Researcher: The only tryptophan in this target, a TrmB N-terminal domain-containing transcription regulator, lies on a helix at the site our antibody Fv faces.

The target sequence is MKDYCAVWTRTLKTLYNLTDNDAKVFNTLCNECEATVESIAELLHKDRSVVQKSIKKLMDHGLVVRDSIVCEKGRYYVYRLPSQTKLRKQVLSRLRTFNQEVKNVLDILNRNT

The starting Fv is VH: QVQLQESGAEVMKPGASVKISCKATGYTFKFYDIEWMKQRPGGGLEYIGEIDPRDGDTYYNEKFKGKATFTADTSSNTAYMQLSSLTSEDSAVYYCARDDGSLGYWGQGTTLTVSS VL: DIELTQSPATLSVTPGDSVSLSCRASQSVLFFLHWYQQKSHEPPRLLIKYISIRESGIPSRFSGSGSGTDFTLSINSVETEDFGMYFCGQLLDDPLTFGGGTKLEIK

In silico complex, binder last:
Amino acid sequence: MKDYCAVWTRTLKTLYNLTDNDAKVFNTLCNECEATVESIAELLHKDRSVVQKSIKKLMDHGLVVRDSIVCEKGRYYVYRLPSQTKLRKQVLSRLRTFNQEVKNVLDILNRNT
Amino acid sequence: QVQLQESGAEVMKPGASVKISCKATGYTFKFYDIEWMKQRPGGGLEYIGEIDPRDGDTYYNEKFKGKATFTADTSSNTAYMQLSSLTSEDSAVYYCARDDGSLGYWGQGTTLTVSS
Amino acid sequence: DIELTQSPATLSVTPGDSVSLSCRASQSVLFFLHWYQQKSHEPPRLLIKYISIRESGIPSRFSGSGSGTDFTLSINSVETEDFGMYFCGQLLDDPLTFGGGTKLEIK
């Protein structure tokens, strides 16, 4: 078990307004290095569709990436986190966006004194 | 279990180039970036840069651009750093480390001595 | 570049003393602050990661605290094997940076 995964999961849950399911999927990938939807669903005791919804949301935020594996009977997907460097850069980018959003709100409030 | 084994100490002349290797064992090499650090005698640690073995993506500290070049060979689980145009200022111990978010695993260090 | 300033530069103590080492960042490093020990002719050894999480195998006499820009490494009841150099490092933003170190030496 990677104990830093809990710190990452708590921080990202707050920063990206993730659900408990989203956070559990992220934490699973942090600990497993890479996984399929099926293995995540088995580990979490959840339906595949619930896991896939969370994966899509995490991918939309850039917190999860997908590798395509081609085999004789088609293709399947393996999910993982970005590298620590790329994950840190995503967090910095999100913080900068959030700070700008807060600044914009404060500017509006100051105009409406 | 996780181990980073660096190449041996080097004695070089000014103007030469040297290539330091960092062989990884005990984990899946492509999952973690390799960071490179410099430490002069009695000095602190300086970050040189990093390489992502999965896609070859690199970052170089501006201070070391043109000095250091990183490569990685996933077939041999080895990262390399080349230092060019050596001067006495390049004399130091060089470390590789695995970027697991905290740099938990370091090579033993490669001592480079540049003298005429 | 995010500058890390460590103080004091040297701490002279007797085994059994408790000590605190300071690390201050020029800007927030969030929770990406780590502590390393280095003995002569050895690579750095990770002690504490993410401000306060002890690395596996690190004795419980080591603890970390702080937030944002101000961080502390505490050693309760220093043992003879604890003497050496201690560095903080930030792994939030490139270039990654380290403090200048605190030397813990026998009095």

H: and L: mark the heavy and light chains, each numbered sequentially, and target residues have no prefix. How does the Fv sit?

Modeller: All structures and binding effects here are computed predictions, with no laboratory measurement behind them. The light chain lays aromatic and aliphatic side chains against Y4, V7, W8, L92 and L95. The heavy chain directs acidic groups at T85, K86 and R88.

Researcher: What does H:D33E/H:D100F do?

Modeller: Predicted affinity falls. H:D33 in CDR-H1 hydrogen-bonds to T85, while H:D100 in CDR-H3 only grazes Y4 and Q84. The mutant cannot be placed reliably. A longer acid might overshoot T85, or the ring might not fit, but the edits cannot be separated.

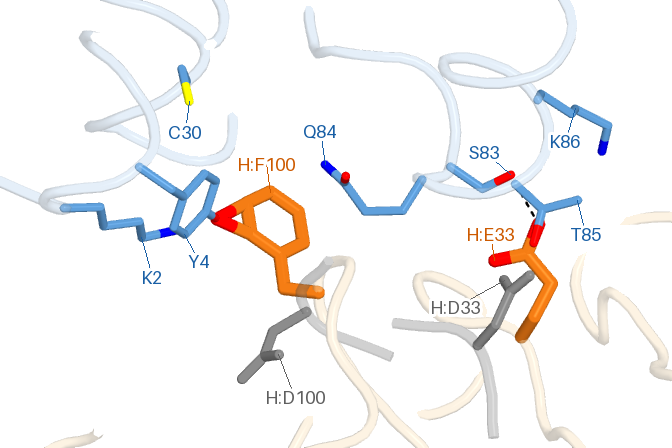
H:D33E/H:D100F near Y4, Q84 and T85, with old side chains gray, new ones orange and target residues blue. In every panel, a dashed line is a polar contact in that particular model; a bond that most other predictions lack is treated as absent in the text.

Researcher: And H:D55E/L:L92F?

Modeller: Predicted affinity is about the same. The longer acid in CDR-H2 trades a salt bridge with K86 for one with R80. In CDR-L3, the phenylalanine keeps the leucine's contact with target L92 and also reaches L95. The starting Fv remains the working design.

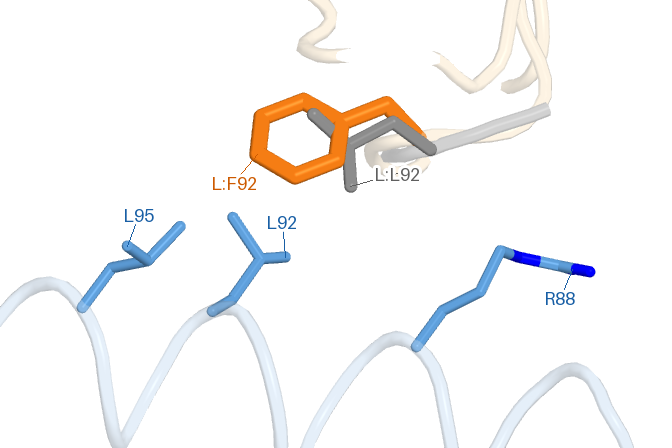
L:L92F beside target R88, L92 and L95.

Researcher: What about L:L92F alone?

Modeller: Again, predicted affinity hardly moves. The ring rests against target L92, as the leucine does, and elsewhere H:D57 comes against K86. Either hydrophobic side chain seems adequate, and the leucine stays.

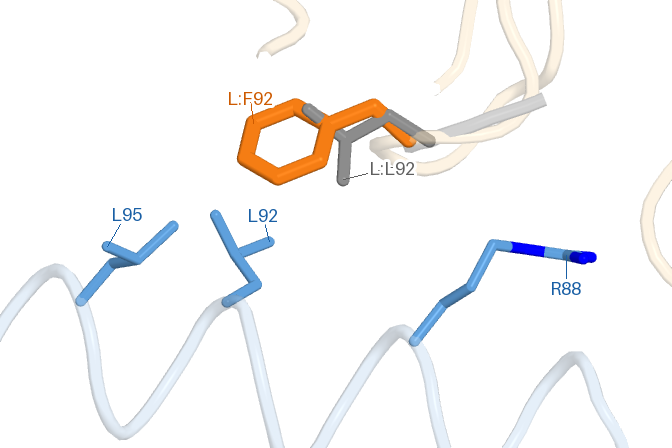
L:L92F with target R88, L92 and L95.

Researcher: How does H:R54W/H:D99T fare?

Modeller: It is a poorer predicted binder. H:R54 in CDR-H2 forms a salt bridge with D67 and lies against R80. H:D99 in CDR-H3 hydrogen-bonds to T85 and pairs with R88. Both charges disappear, and the mutant has no dependable placement, so either loss could be responsible.

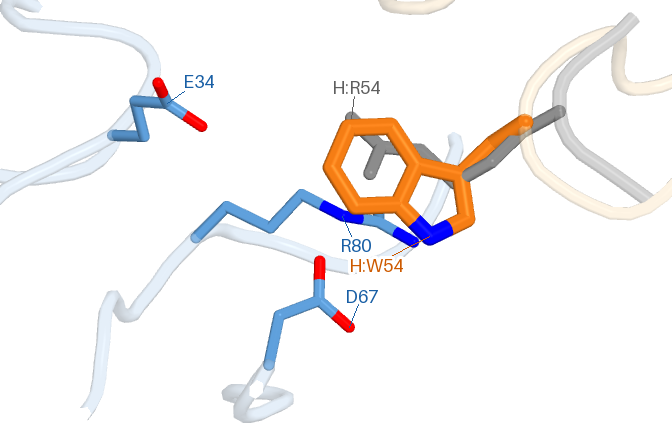
H:R54W near target E34, D67 and R80.

Researcher: What happens with H:Y32K?

Modeller: Predicted affinity decreases. This CDR-H1 tyrosine hydrogen-bonds to K2, and with lysine there the complex becomes uncertain. A positive charge facing K2 may be unwelcome, or the ring may help shape the loop.

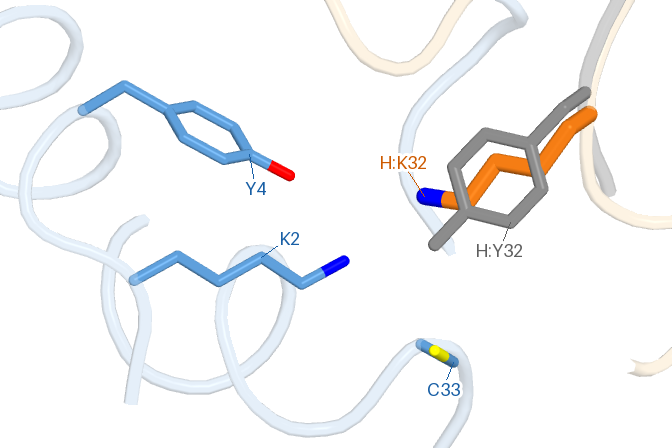
H:Y32K near target K2, Y4 and C33.

Researcher: And H:D99S/L:Y50T?

Modeller: That mutant is predicted to bind worse. Serine cannot replace the salt bridge from H:D99 to R88. L:Y50 in CDR-L2 leans on Y4 and hydrogen-bonds to W8, a reach threonine probably lacks. No trustworthy pose emerges to show which matters more.

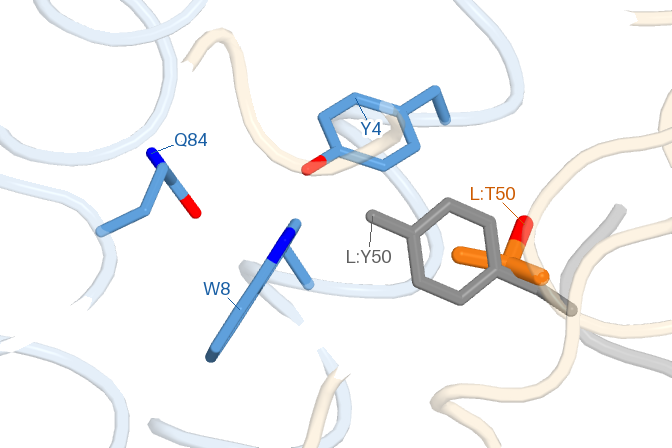
L:Y50T beside target Y4, W8 and Q84.

Researcher: What does L:F31L do?

Modeller: Predicted affinity is essentially unchanged. The CDR-L1 phenylalanine covers V7 and T11, whereas leucine only skims them. L:Y50 gains contact with V7 but loses its hydrogen bond to W8. This patch apparently tolerates a smaller hydrophobic group, though the edit is not kept.

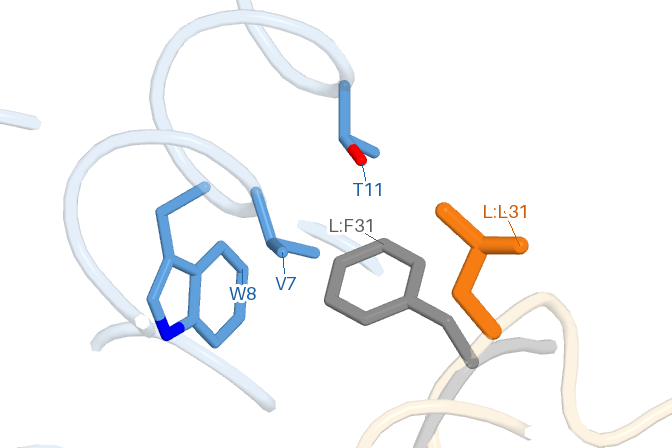
L:F31L against target V7, W8 and T11.

Researcher: How about H:E50Q/L:L30V?

Modeller: Predicted affinity rises. Glutamine in CDR-H2 keeps the glutamate's hydrogen bond and packing with T85, while the shorter valine in CDR-L1 nearly loses touch with L95. Elsewhere, H:E35 gains a salt bridge with R88, and H:Y32 loses its bond to K2. Removing a charge among the acids H:D33, H:E35 and H:D99 might help them settle around the target, but neither edit is isolated here. Both enter the working design.

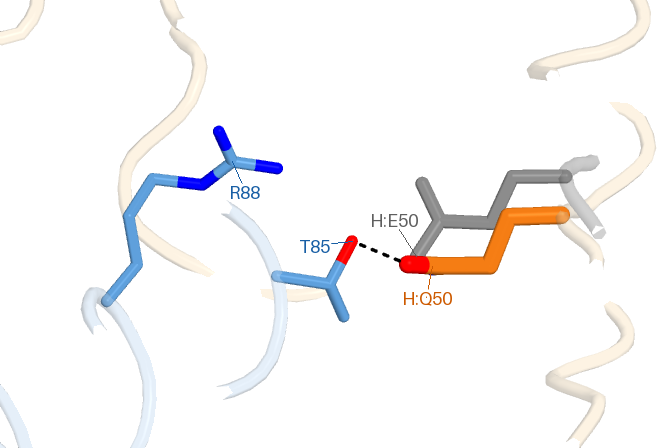
H:E50Q beside target T85 and R88.

Researcher: What does H:F31D/H:D55N do on that background?

Modeller: It is a better predicted binder. H:F31 in CDR-H1 lies against C33 and E34, but the aspartate has no lasting target contact. H:N55 only brushes K86 where H:D55 forms a salt bridge, and H:D57 also loses a bridge to K86. These losses do not explain the gain. Both edits are carried forward.

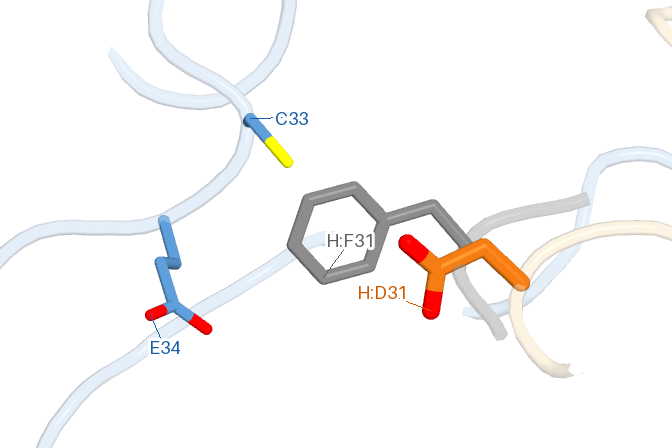
H:F31D near target C33 and E34.

Researcher: And H:R54K/L:I53K?

Modeller: Predicted affinity is far lower. In the working design, H:R54 lies against R80 despite their like charges, and L:I53 in CDR-L2 sits against D3. Lysine might look like a natural partner for D3, but the mutant has no credible docking arrangement. Losing arginine's flat head group or isoleucine's compact hydrophobic surface could each contribute.

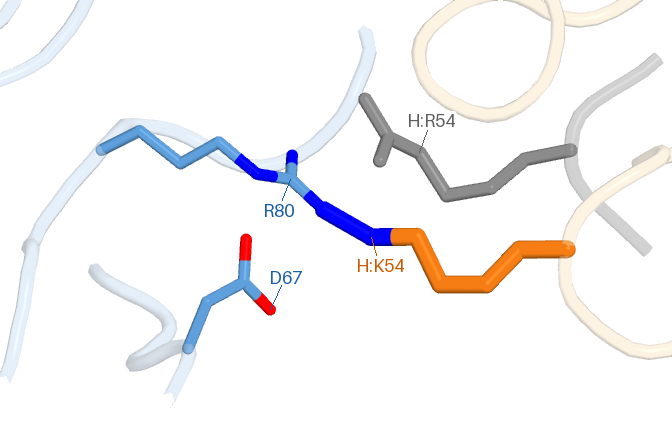
H:R54K near target D67 and R80.

Researcher: What about H:Q50E/L:L96Y?

Modeller: Predicted affinity falls sharply. H:Q50 rests against T85, and L:L96 in CDR-L3 is at the edge of R88's reach. The edits restore an acid and add a bulky ring close to that arginine, and the pose becomes unreliable. Charge and crowding are both possible causes.

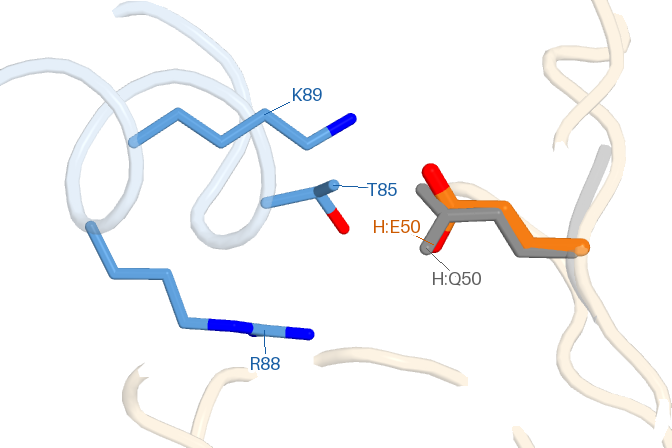
H:Q50E near target T85, R88 and K89, with the mutant laid onto the earlier design's pose.

Researcher: How does H:D33N/L:L96F fare?

Modeller: It is predicted to bind worse. Asparagine keeps the hydrogen bond to T85, the phenylalanine makes fuller contact with R88 than leucine does, and L:I53 picks up Y4. However, the salt bridges from H:E35 to R88 and from H:D52 to K86 vanish, and H:R54 no longer lies close to R80. The added packing seems a poor exchange for those ion pairs, whichever edit disturbs them.

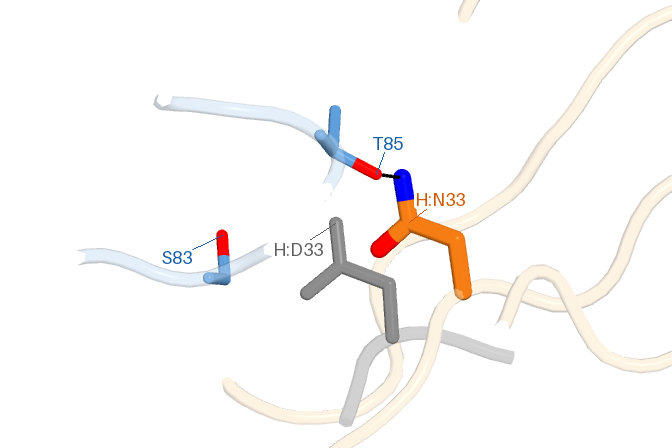
H:D33N beside target S83 and T85.

Researcher: What does H:Q50R do?

Modeller: Predicted affinity increases. Like glutamine, arginine lies against T85, but it also brings positive charge close to R88 and K89. That would ordinarily repel, so the target contacts do not account for the result. One possibility is that it offsets the heavy chain's own cluster of acids. H:R50 joins the working design.

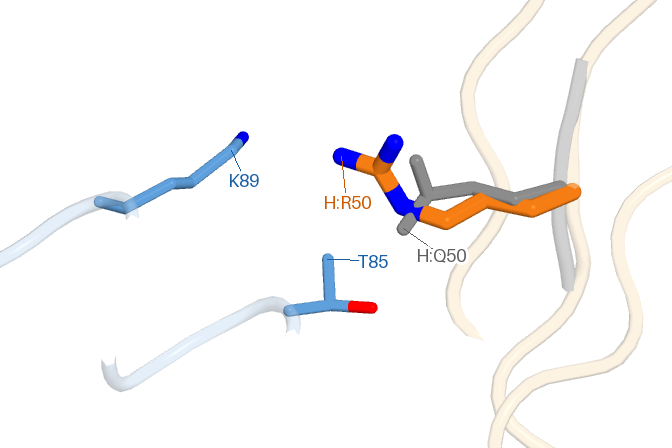
H:Q50R beside target T85 and K89.

Researcher: And H:R54S?

Modeller: Predicted affinity is lower. The arginine's notable feature at this stage is its closeness to R80, and serine makes no stable target contact. Simply removing a like charge does not appear to help.

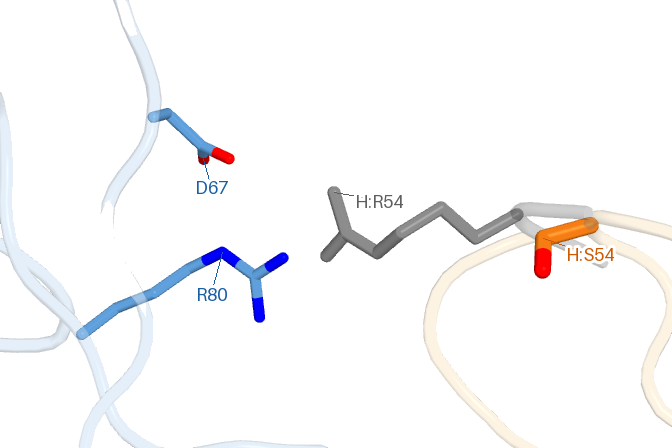
H:R54S near target D67 and R80.

Researcher: What about H:R54Y?

Modeller: It is a poorer predicted binder too. An aromatic ring can stack on an arginine, but this tyrosine finds no consistent partner in R80 or elsewhere on the target. Size alone does not seem to replace H:R54.

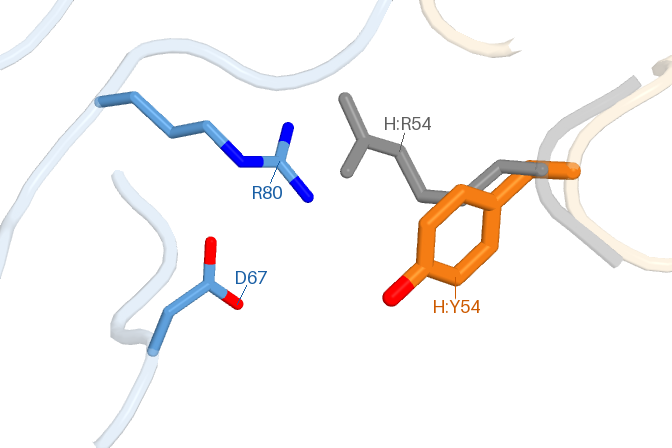
H:R54Y with target D67 and R80.

Researcher: What happens with H:R50E?

Modeller: Predicted affinity decreases steeply. Glutamate gives up the packing against T85 and replaces the like-charge approach to R88 and K89 with a salt bridge to K89, which looks attractive in isolation. Yet both mutants that restore this glutamate lose heavily, and the one that first removes it gains. That fits the idea that another acid is costly in this already acidic part of the Fv.

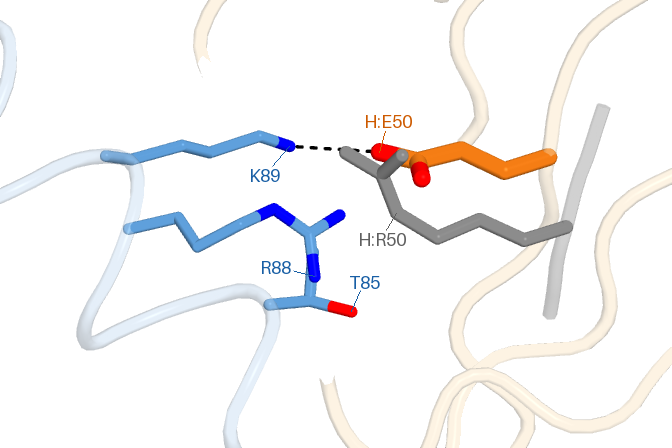
H:R50E beside target T85, R88 and K89.

Researcher: And H:R54D?

Modeller: That mutant is predicted to bind worse. Aspartate could in principle pair with R80, but it holds no regular contact with the target. Serine, tyrosine and aspartate each do worse than arginine, as do the paired edits containing tryptophan or lysine. Arginine's reach and charge may suit the neighborhood of D67, its partner in the starting Fv, although the current contacts do not establish that.

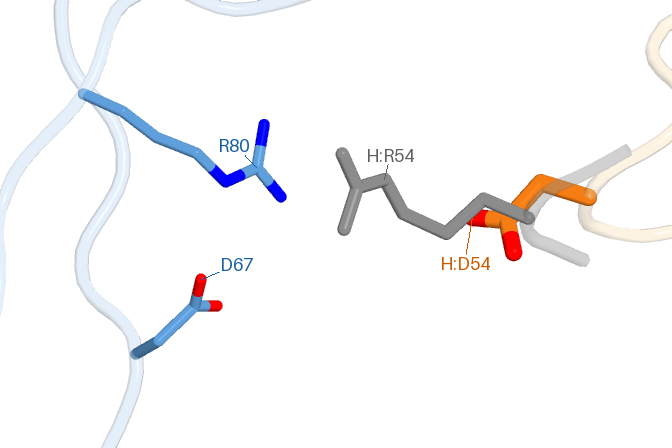
H:R54D near target D67 and R80.

Researcher: Which design comes out best overall?

Modeller: The one carrying H:F31D/H:E50R/H:D55N/L:L30V. Its predicted affinity is far higher than the starting Fv's, and its interface is modelled with confidence.

Its sequence is VH: QVQLQESGAEVMKPGASVKISCKATGYTFKDYDIEWMKQRPGGGLEYIGRIDPRNGDTYYNEKFKGKATFTADTSSNTAYMQLSSLTSEDSAVYYCARDDGSLGYWGQGTTLTVSS VL: DIELTQSPATLSVTPGDSVSLSCRASQSVVFFLHWYQQKSHEPPRLLIKYISIRESGIPSRFSGSGSGTDFTLSINSVETEDFGMYFCGQLLDDPLTFGGGTKLEIK

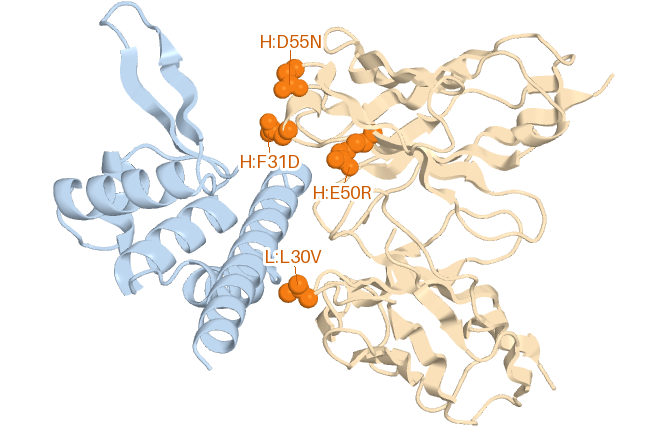
The whole final complex, with the target pale blue, the binder pale orange and side chains that differ from the start as orange spheres.

Researcher: So what does this target want from a binder?

Modeller: The predictions favor short, well-placed acids around its basic helix. H:E35 and H:D99 pair with R88, H:D52 pairs with K86, and H:D33 hydrogen-bonds to T85. The backbone of L:L91 also bonds to R88, while L:D93 pairs with R96 and L:K49 with D3.

Around W8, they favor an aromatic and hydrophobic surface. L:F31 covers V7, W8 and T11, L:F32 meets W8, R88 and V91, and L:Y50 lies against Y4 and W8 while hydrogen-bonding to W8 and Q84. L:I53 touches D3 and Y4, and L:L92 meets target L92. Leucine at L:31 or phenylalanine at L:92 is tolerated without a predicted gain.

They also favor arginine at H:50 and H:54, despite the target's nearby positive charges. The clearest things to avoid are an acid at H:50, serine, tyrosine or aspartate at H:54, and lysine at H:32. Replacing H:D33, H:D99, L:Y50 or L:I53, or putting a ring at L:96, also accompanies lower predicted affinity, though only in paired edits. Here, an extra salt bridge or contact does not by itself make a better predicted binder.